# Nanobody design against a Hyphomicrobiales response regulator

The starting design is a 113-residue nanobody (VHH) that sits against a response regulator from Hyphomicrobiales, possibly one domain of the full protein. All structures and binding outcomes here are computational predictions, and none has been measured.

Target sequence: MRTIDMSALSVLVADPNPYMVKIIRAMLRGYGITTIHEATDGAVALEAFKIHNVDIAIVDYALTTLNGIELTELLRGDEGSAHRYVPIIMLSAYTEKKRVVTARDAGITEFLRKPLCARDLYMRLLEVIENPRPFVQSAKYFGPDRRRQPDSNYADIERRAENTDDGFDSIHA

Starting nanobody: QVQLQESGGGLVQPGGSLRLSCAASGTIPSKNPMGWYRQAPGKERELVASIFSNKLTIYAESVEGRFTISRDNVKNTLYLQMNSLKPEDTAMYYCRDEQRDSWGQGTQVTVSS

Numbering runs sequentially along each chain, not by an antibody scheme, and every change is in the binder.

In CDR2, the binder's Phe52 lies on a hydrophobic patch formed by target Leu9, Ile56, Pro87, Val128 and Ile129, with binder Leu56 and Ile58 alongside. Binder Lys31, Ser53 and Lys55 make polar contacts with target Asp55, and the binder's Tyr59 backbone hydrogen-bonds to target Arg2. Binder Pro33 and the CDR3 residues Glu98, Gln99 and Asp101 cover the target's Pro132 to Phe135 stretch, with Gln99 also reaching target Tyr85.

Each trial is compared with the parent sequence, meaning the best design up to that point.

## The CDR2 face

Trial 1 makes F52S, which ranks far worse. The calculation cannot place the variant reliably on the target. Serine is small and polar, so it probably leaves bare the hydrophobic patch that the phenyl ring covered.

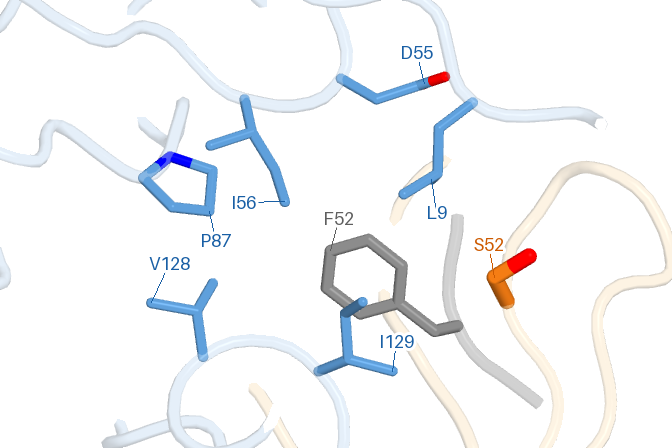
F52S laid onto the parent pose near target Leu9, Ile56, Pro87, Val128 and Ile129, with the old side chain gray, the new one orange and target residues blue. Dashes in these pictures mark polar contacts in a single prediction; the discussion ignores those that don't recur across predictions.

Trial 2 tries F52Y, and the result is a large predicted loss, with no dependable binding geometry. Tyrosine keeps the ring and adds only a hydroxyl, which suggests that the patch has little tolerance for extra length or polarity.

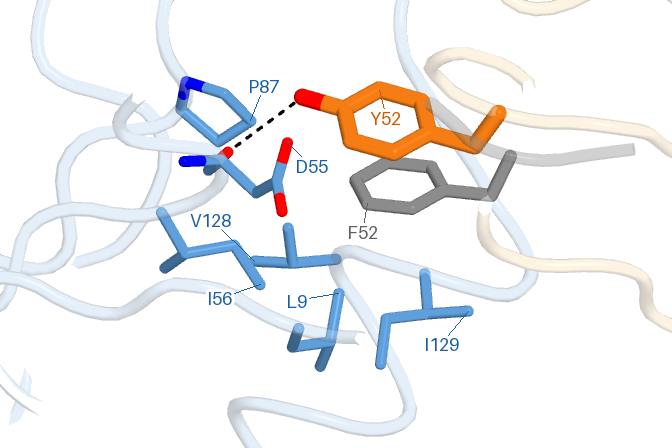
F52Y with target Leu9, Asp55, Ile56, Pro87, Val128 and Ile129.

Trial 3 combines S53I and K55V and is strongly disfavored by the calculation. In the parent sequence, Ser53 hydrogen-bonds to target Asp55, while Lys55 forms a salt bridge with it and a hydrogen bond to the target's Ala8 backbone. Neither hydrocarbon replacement can do this, which may be why no convincing complex emerges.

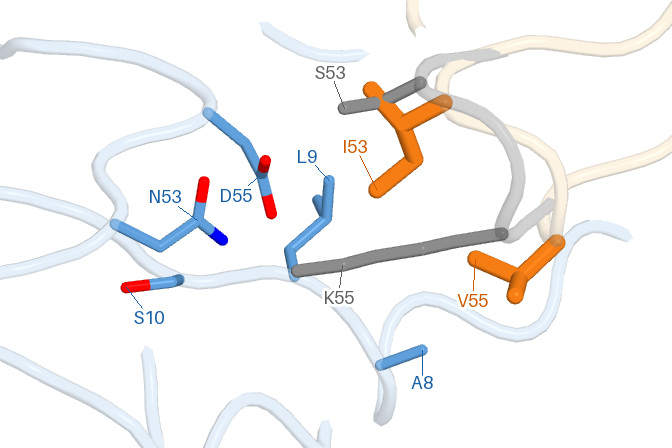
S53I and K55V near target Ala8, Asn53 and Asp55.

In trial 4, I58D ranks far worse, and the binder's placement becomes uncertain. Ile58 had rested against target Ile129 and Glu130. Aspartate would bring a negative charge close to that glutamate, so repulsion is a plausible cause. The starting design is still the parent sequence.

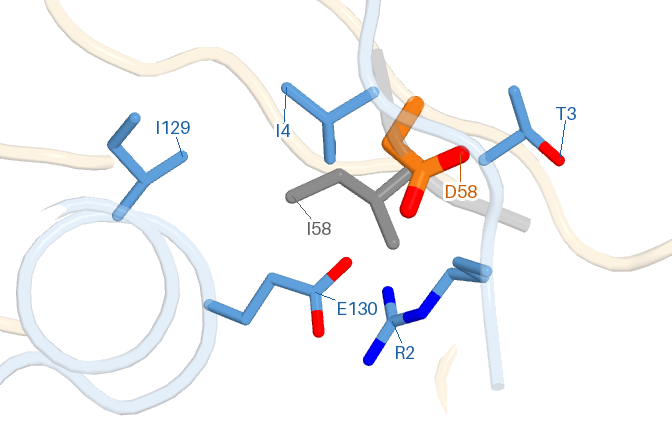
I58D near target Arg2, Ile4, Ile129 and Glu130.

## Around target Tyr85 and Pro132

Trial 5 pairs E98S with Q99F and gives a predicted gain. Ser98 touches target Pro132, as the glutamate did. Phe99 retains the glutamine's contacts with target Tyr85 and Phe135, including the backbone hydrogen bond to Phe135, and adds Pro87 and Pro132. An aromatic ring suits this cluster of rings, although removing the glutamate may also help. Both changes enter the parent sequence.

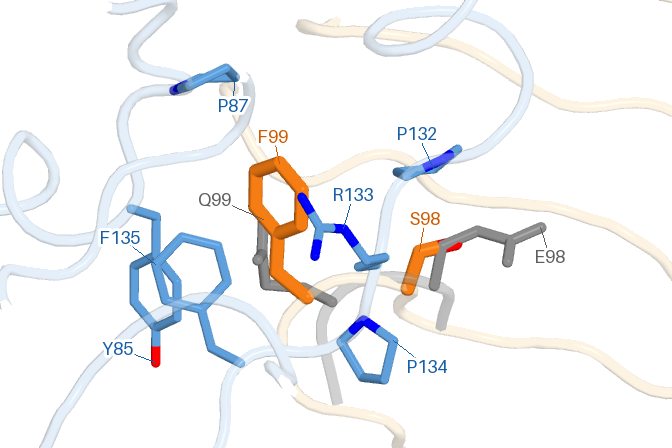
E98S and Q99F with target Tyr85, Pro87, Pro132 and Phe135.

Trial 6, I58Y with F99L, ranks far worse. No trustworthy arrangement of the chains is found. Tyrosine may be too bulky beside target Ile129 and Glu130, and leucine lacks the flat face that Phe99 presents to the target's rings. Either change could be responsible.

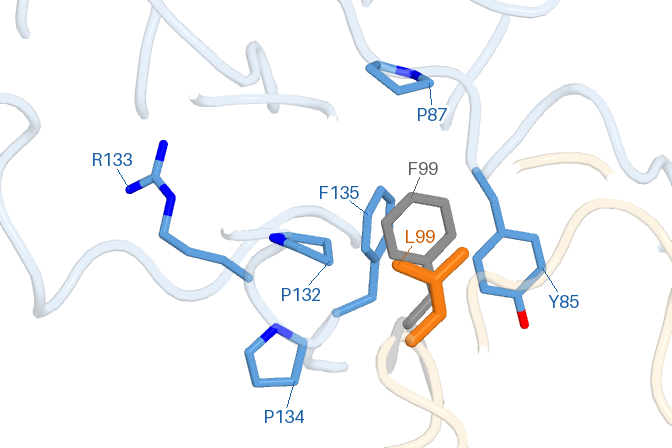
F99L near target Tyr85, Pro87, Pro132 and Phe135.

Trial 7 introduces N32I in CDR1 and ranks about level with the parent sequence. Asn32 only grazes target Tyr85, whereas isoleucine rests against it, and binder Lys31 gains contact with target Ala82 and Val86. Binder Phe99, however, loses target Pro87. These shifts may cancel, and the change is not kept.

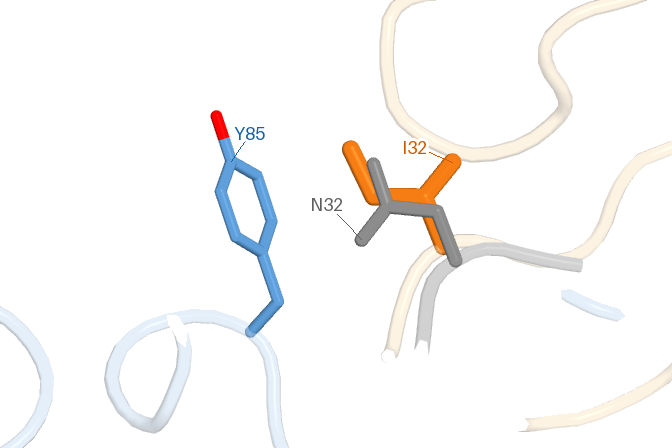
N32I beside target Tyr85.

Trial 8 makes P29Y and N54G, a pair favored by the calculation. Pro29 had no persistent contact, but Tyr29 reaches target Ala82 and Tyr85, extending the interface with a broad aromatic surface. Position 54 makes no lasting contact as either residue. The tyrosine is the more visible explanation, but glycine could also ease the CDR2 turn. Both changes are carried forward.

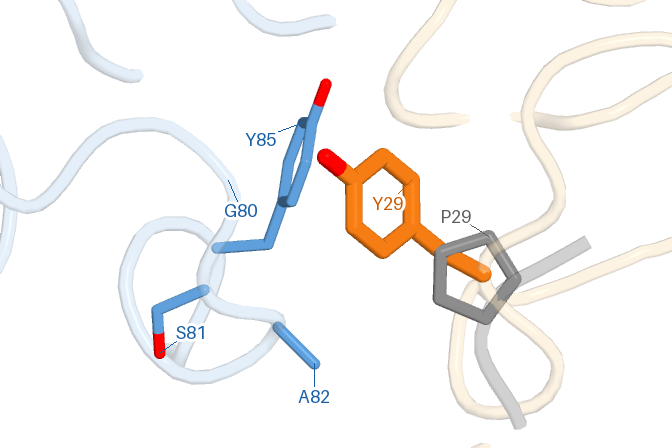
P29Y with target Gly80, Ser81, Ala82 and Tyr85.

## The hydrophobic patch and target Asp55

In trial 9, F52W ranks worse. Tryptophan keeps target Pro87, Val128 and Ile129, reaches Pro132 and hydrogen-bonds to the Ile129 backbone, but gives up Leu9 and Ile56. Nearby, binder Lys31 gains target Ala82 but loses its salt bridge to Asp55, and binder Lys55 loses its hydrogen bond to the Ala8 backbone. The larger ring seems to sit off-center and disturb its polar neighbors.

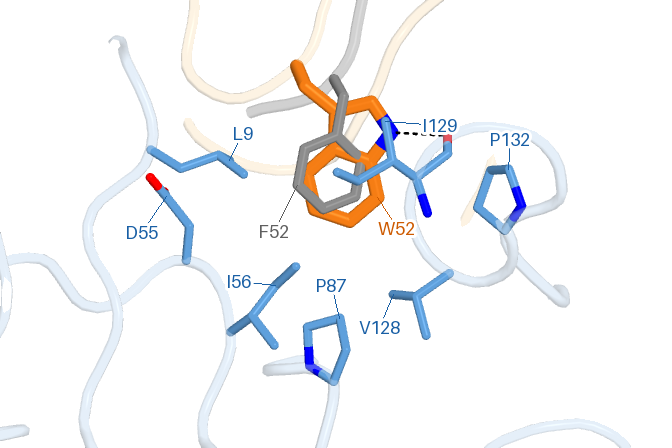
F52W with target Leu9, Ile56, Pro87, Val128, Ile129 and Pro132.

Trial 10 combines L56S and Y59K for a predicted loss. The binder adopts a different pose. Leu56 had covered target Met6, Leu9 and Ile129, whereas Ser56 hydrogen-bonds to target Asn53 and Asp55. The backbone hydrogen bond from binder position 59 moves from target Arg2 to Asp5. The new polar contacts apparently do not make up for the original fit.

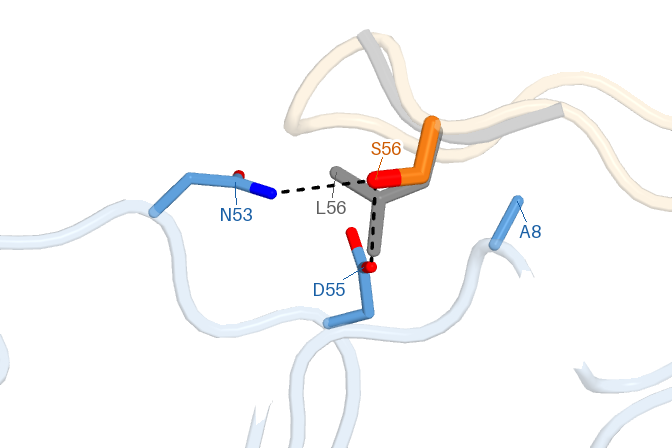
L56S near target Ala8, Asn53 and Asp55, with the old binder laid onto the new pose.

Trial 11 puts F52Y and I58D together and ranks far worse. Tyr52 hydrogen-bonds to the target's Asp55 backbone and keeps Leu9, Ile56 and Ile129, but loses Pro87 and Val128. Asp58 trades the isoleucine's contacts with target Ile4, Ile129 and Glu130 for a salt bridge to Arg2, while lying close to the like charge of Glu130. This agrees with the repulsion suggested in trial 4.

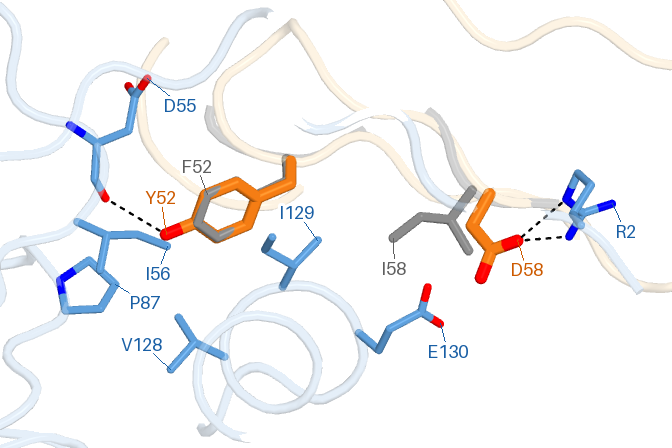
F52Y and I58D with target Arg2, Asp55, Ile56, Ile129 and Glu130.

Trial 12, F52Y with Y59F, is disfavored by the calculation. Phe59 preserves the backbone hydrogen bond to target Arg2, which needs no side-chain hydroxyl. Tyr52 again bonds to the target's Asp55 backbone while losing Pro87 and Val128. Given trial 2, position 52 is the likelier cause, with a hydrogen bond gained at the expense of hydrophobic coverage.

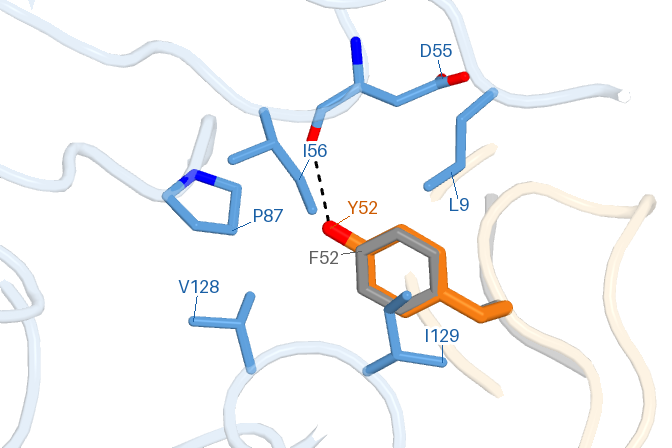
F52Y among target Leu9, Asp55, Ile56, Pro87, Val128 and Ile129.

Trial 13 makes F52R and S53K, and the predicted loss is large. Arg52 replaces the ring's hydrophobic contacts with a hydrogen bond to the target's Val128 backbone. Lys53 forms a salt bridge with target Asp55 and bonds to the Ala8 backbone, but binder Lys31 and Lys55, respectively, lose those same interactions. The new lysine thus seems to displace its neighbors while the patch goes uncovered.

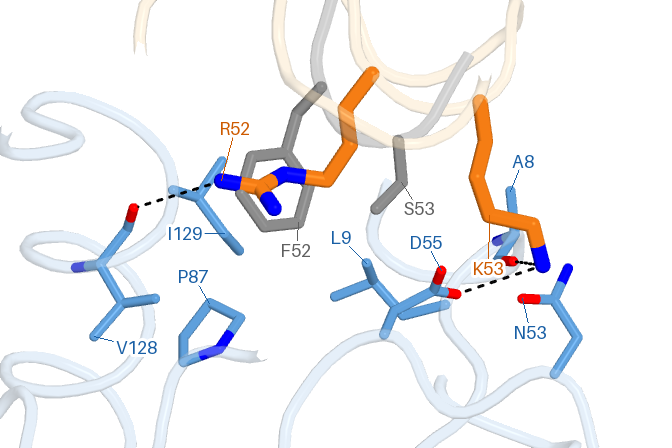
F52R and S53K with target Ala8, Leu9, Asp55, Val128 and Ile129.

## CDR3 and the edge of CDR2

In trial 14, S98E with F99G ranks far worse. The restored Glu98 still touches target Pro132. Gly99 keeps the backbone hydrogen bond to target Phe135 but loses the ring's contacts with Tyr85, Pro87, Pro132 and Phe135. Binder Arg100 also leaves target Tyr85, though binder Lys31 gains target His83. The backbone bond appears insufficient without a side chain filling this site.

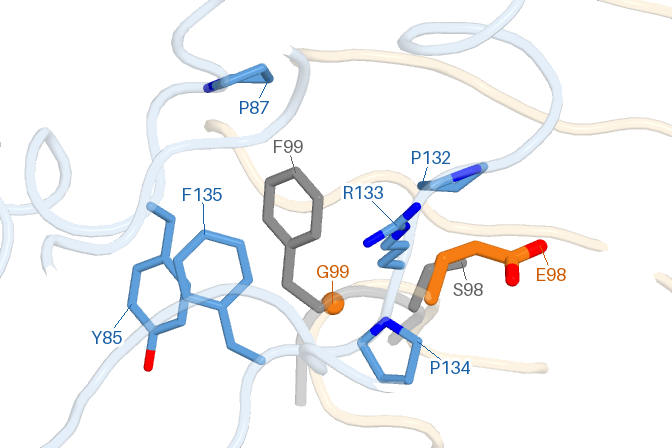
S98E and F99G with target Tyr85, Pro87, Pro132 and Phe135.

Trial 15 pairs L56F with Y59L and is heavily disfavored. Phe56 keeps target Met6 and Ile129 but exchanges Leu9 for Ile4. Leu59 no longer holds the backbone hydrogen bond to target Arg2, and binder Lys55 lies less closely against target Asp55. Both replacements are hydrophobic, so shape may be the difficulty, though their effects cannot be separated.

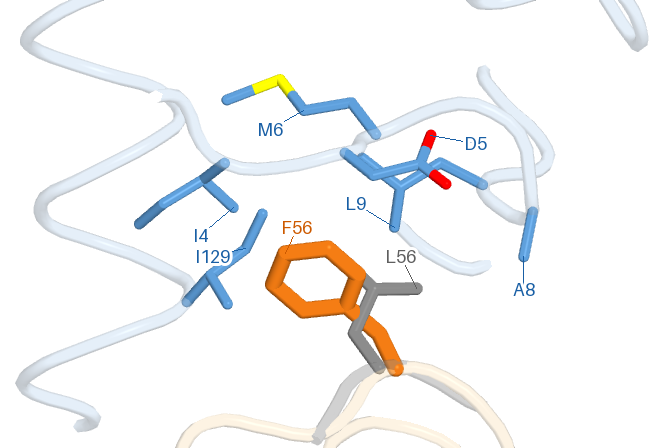
L56F with target Ile4, Met6, Leu9 and Ile129.

Trial 16 tries S98Y and F99M, giving a predicted loss. Tyr98 contacts target Pro132, as serine did. Met99 holds target Tyr85 and Phe135, backbone bond included, but misses Pro87 and Pro132. Binder Arg100 loses target Tyr85, and binder Lys55 loosens against target Asp55. A flexible chain probably covers this site less well than a ring, although the bulk of Tyr98 could contribute.

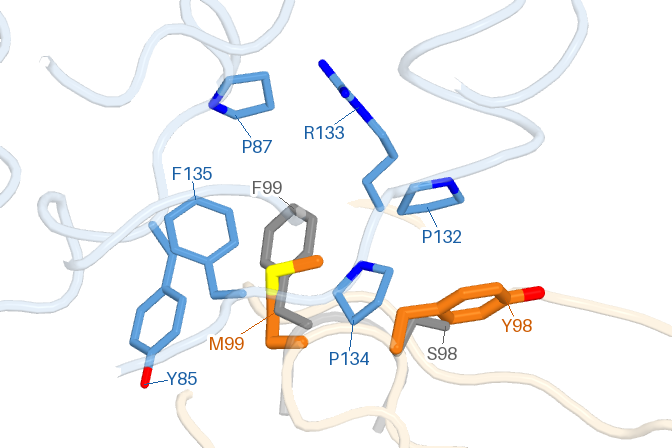
S98Y and F99M with target Tyr85, Pro87, Pro132 and Phe135.

With I58V and D101N, trial 17 leaves the ranking essentially unchanged. The shorter Val58 retains target Glu130 but no longer reaches Ile4 or Ile129, and Asn101 rests on target Pro134 just as aspartate did. Neither the full length of Ile58 nor the charge of Asp101 seems essential. The parent sequence stays as it is.

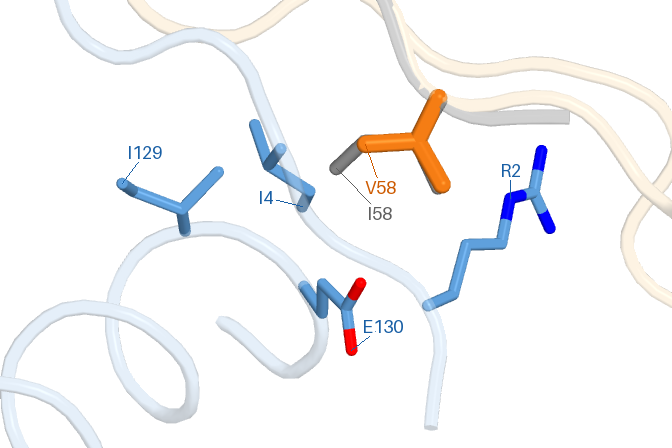
I58V with target Arg2, Ile4, Ile129 and Glu130.

Trial 18 makes S98I, which ranks better. Serine and isoleucine both contact target Pro132, so no new partner explains the gain. A branched hydrocarbon plausibly fits the proline ring better than a small polar group. The change is kept.

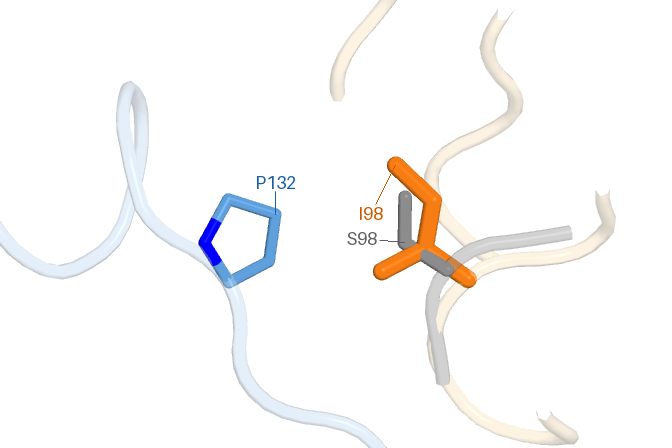
S98I beside target Pro132.

## The resulting design

The best design is that of trial 18, carrying P29Y, N54G, E98I and Q99F relative to the start. It ranks far better than the starting design, and its interface is predicted with confidence.

Final nanobody: QVQLQESGGGLVQPGGSLRLSCAASGTIYSKNPMGWYRQAPGKERELVASIFSGKLTIYAESVEGRFTISRDNVKNTLYLQMNSLKPEDTAMYYCRDIFRDSWGQGTQVTVSS

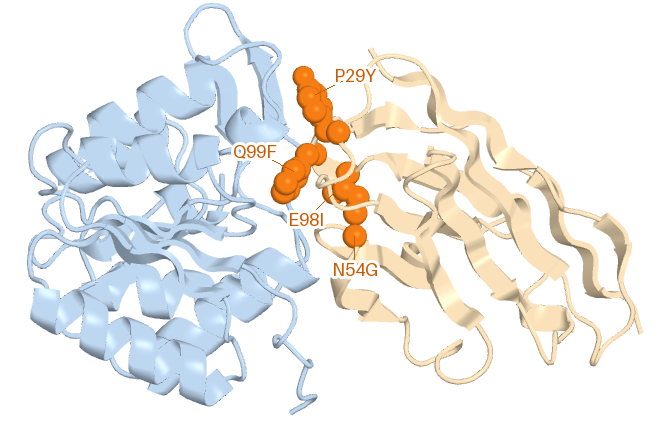
The final complex, with the target pale blue, the binder pale orange and side chains that differ from the start as orange spheres.

## What the target wants

The predictions favor phenylalanine at binder position 52, covering target Leu9, Ile56, Pro87, Val128 and Ile129. Every variant with a smaller, larger or more polar residue there ranks worse, even when it adds a hydrogen bond. Beside it, the calculation prefers to keep Leu56 over target Met6, Leu9 and Ile129, and Ser53 and Lys55 as polar partners for target Asp55, though these were only changed in pairs. Position 58 appears to accept isoleucine or valine, while a negative charge near target Glu130 is disfavored.

Around target Tyr85 and Pro132, the predictions favor more nonpolar coverage. Isoleucine at binder position 98 is the one gain traced to a single change. Phe99, among target Tyr85, Pro87, Pro132 and Phe135, and Tyr29, against target Ser81, Ala82 and Tyr85, each arrive with a second change, Gly54 in the case of Tyr29. Designs that replace Phe99 with leucine, methionine or glycine all rank worse.

Overall, the calculation favors preserving the CDR2 fit, building out through CDR1 and CDR3, and avoiding changes that trade hydrophobic coverage for a new hydrogen bond or salt bridge.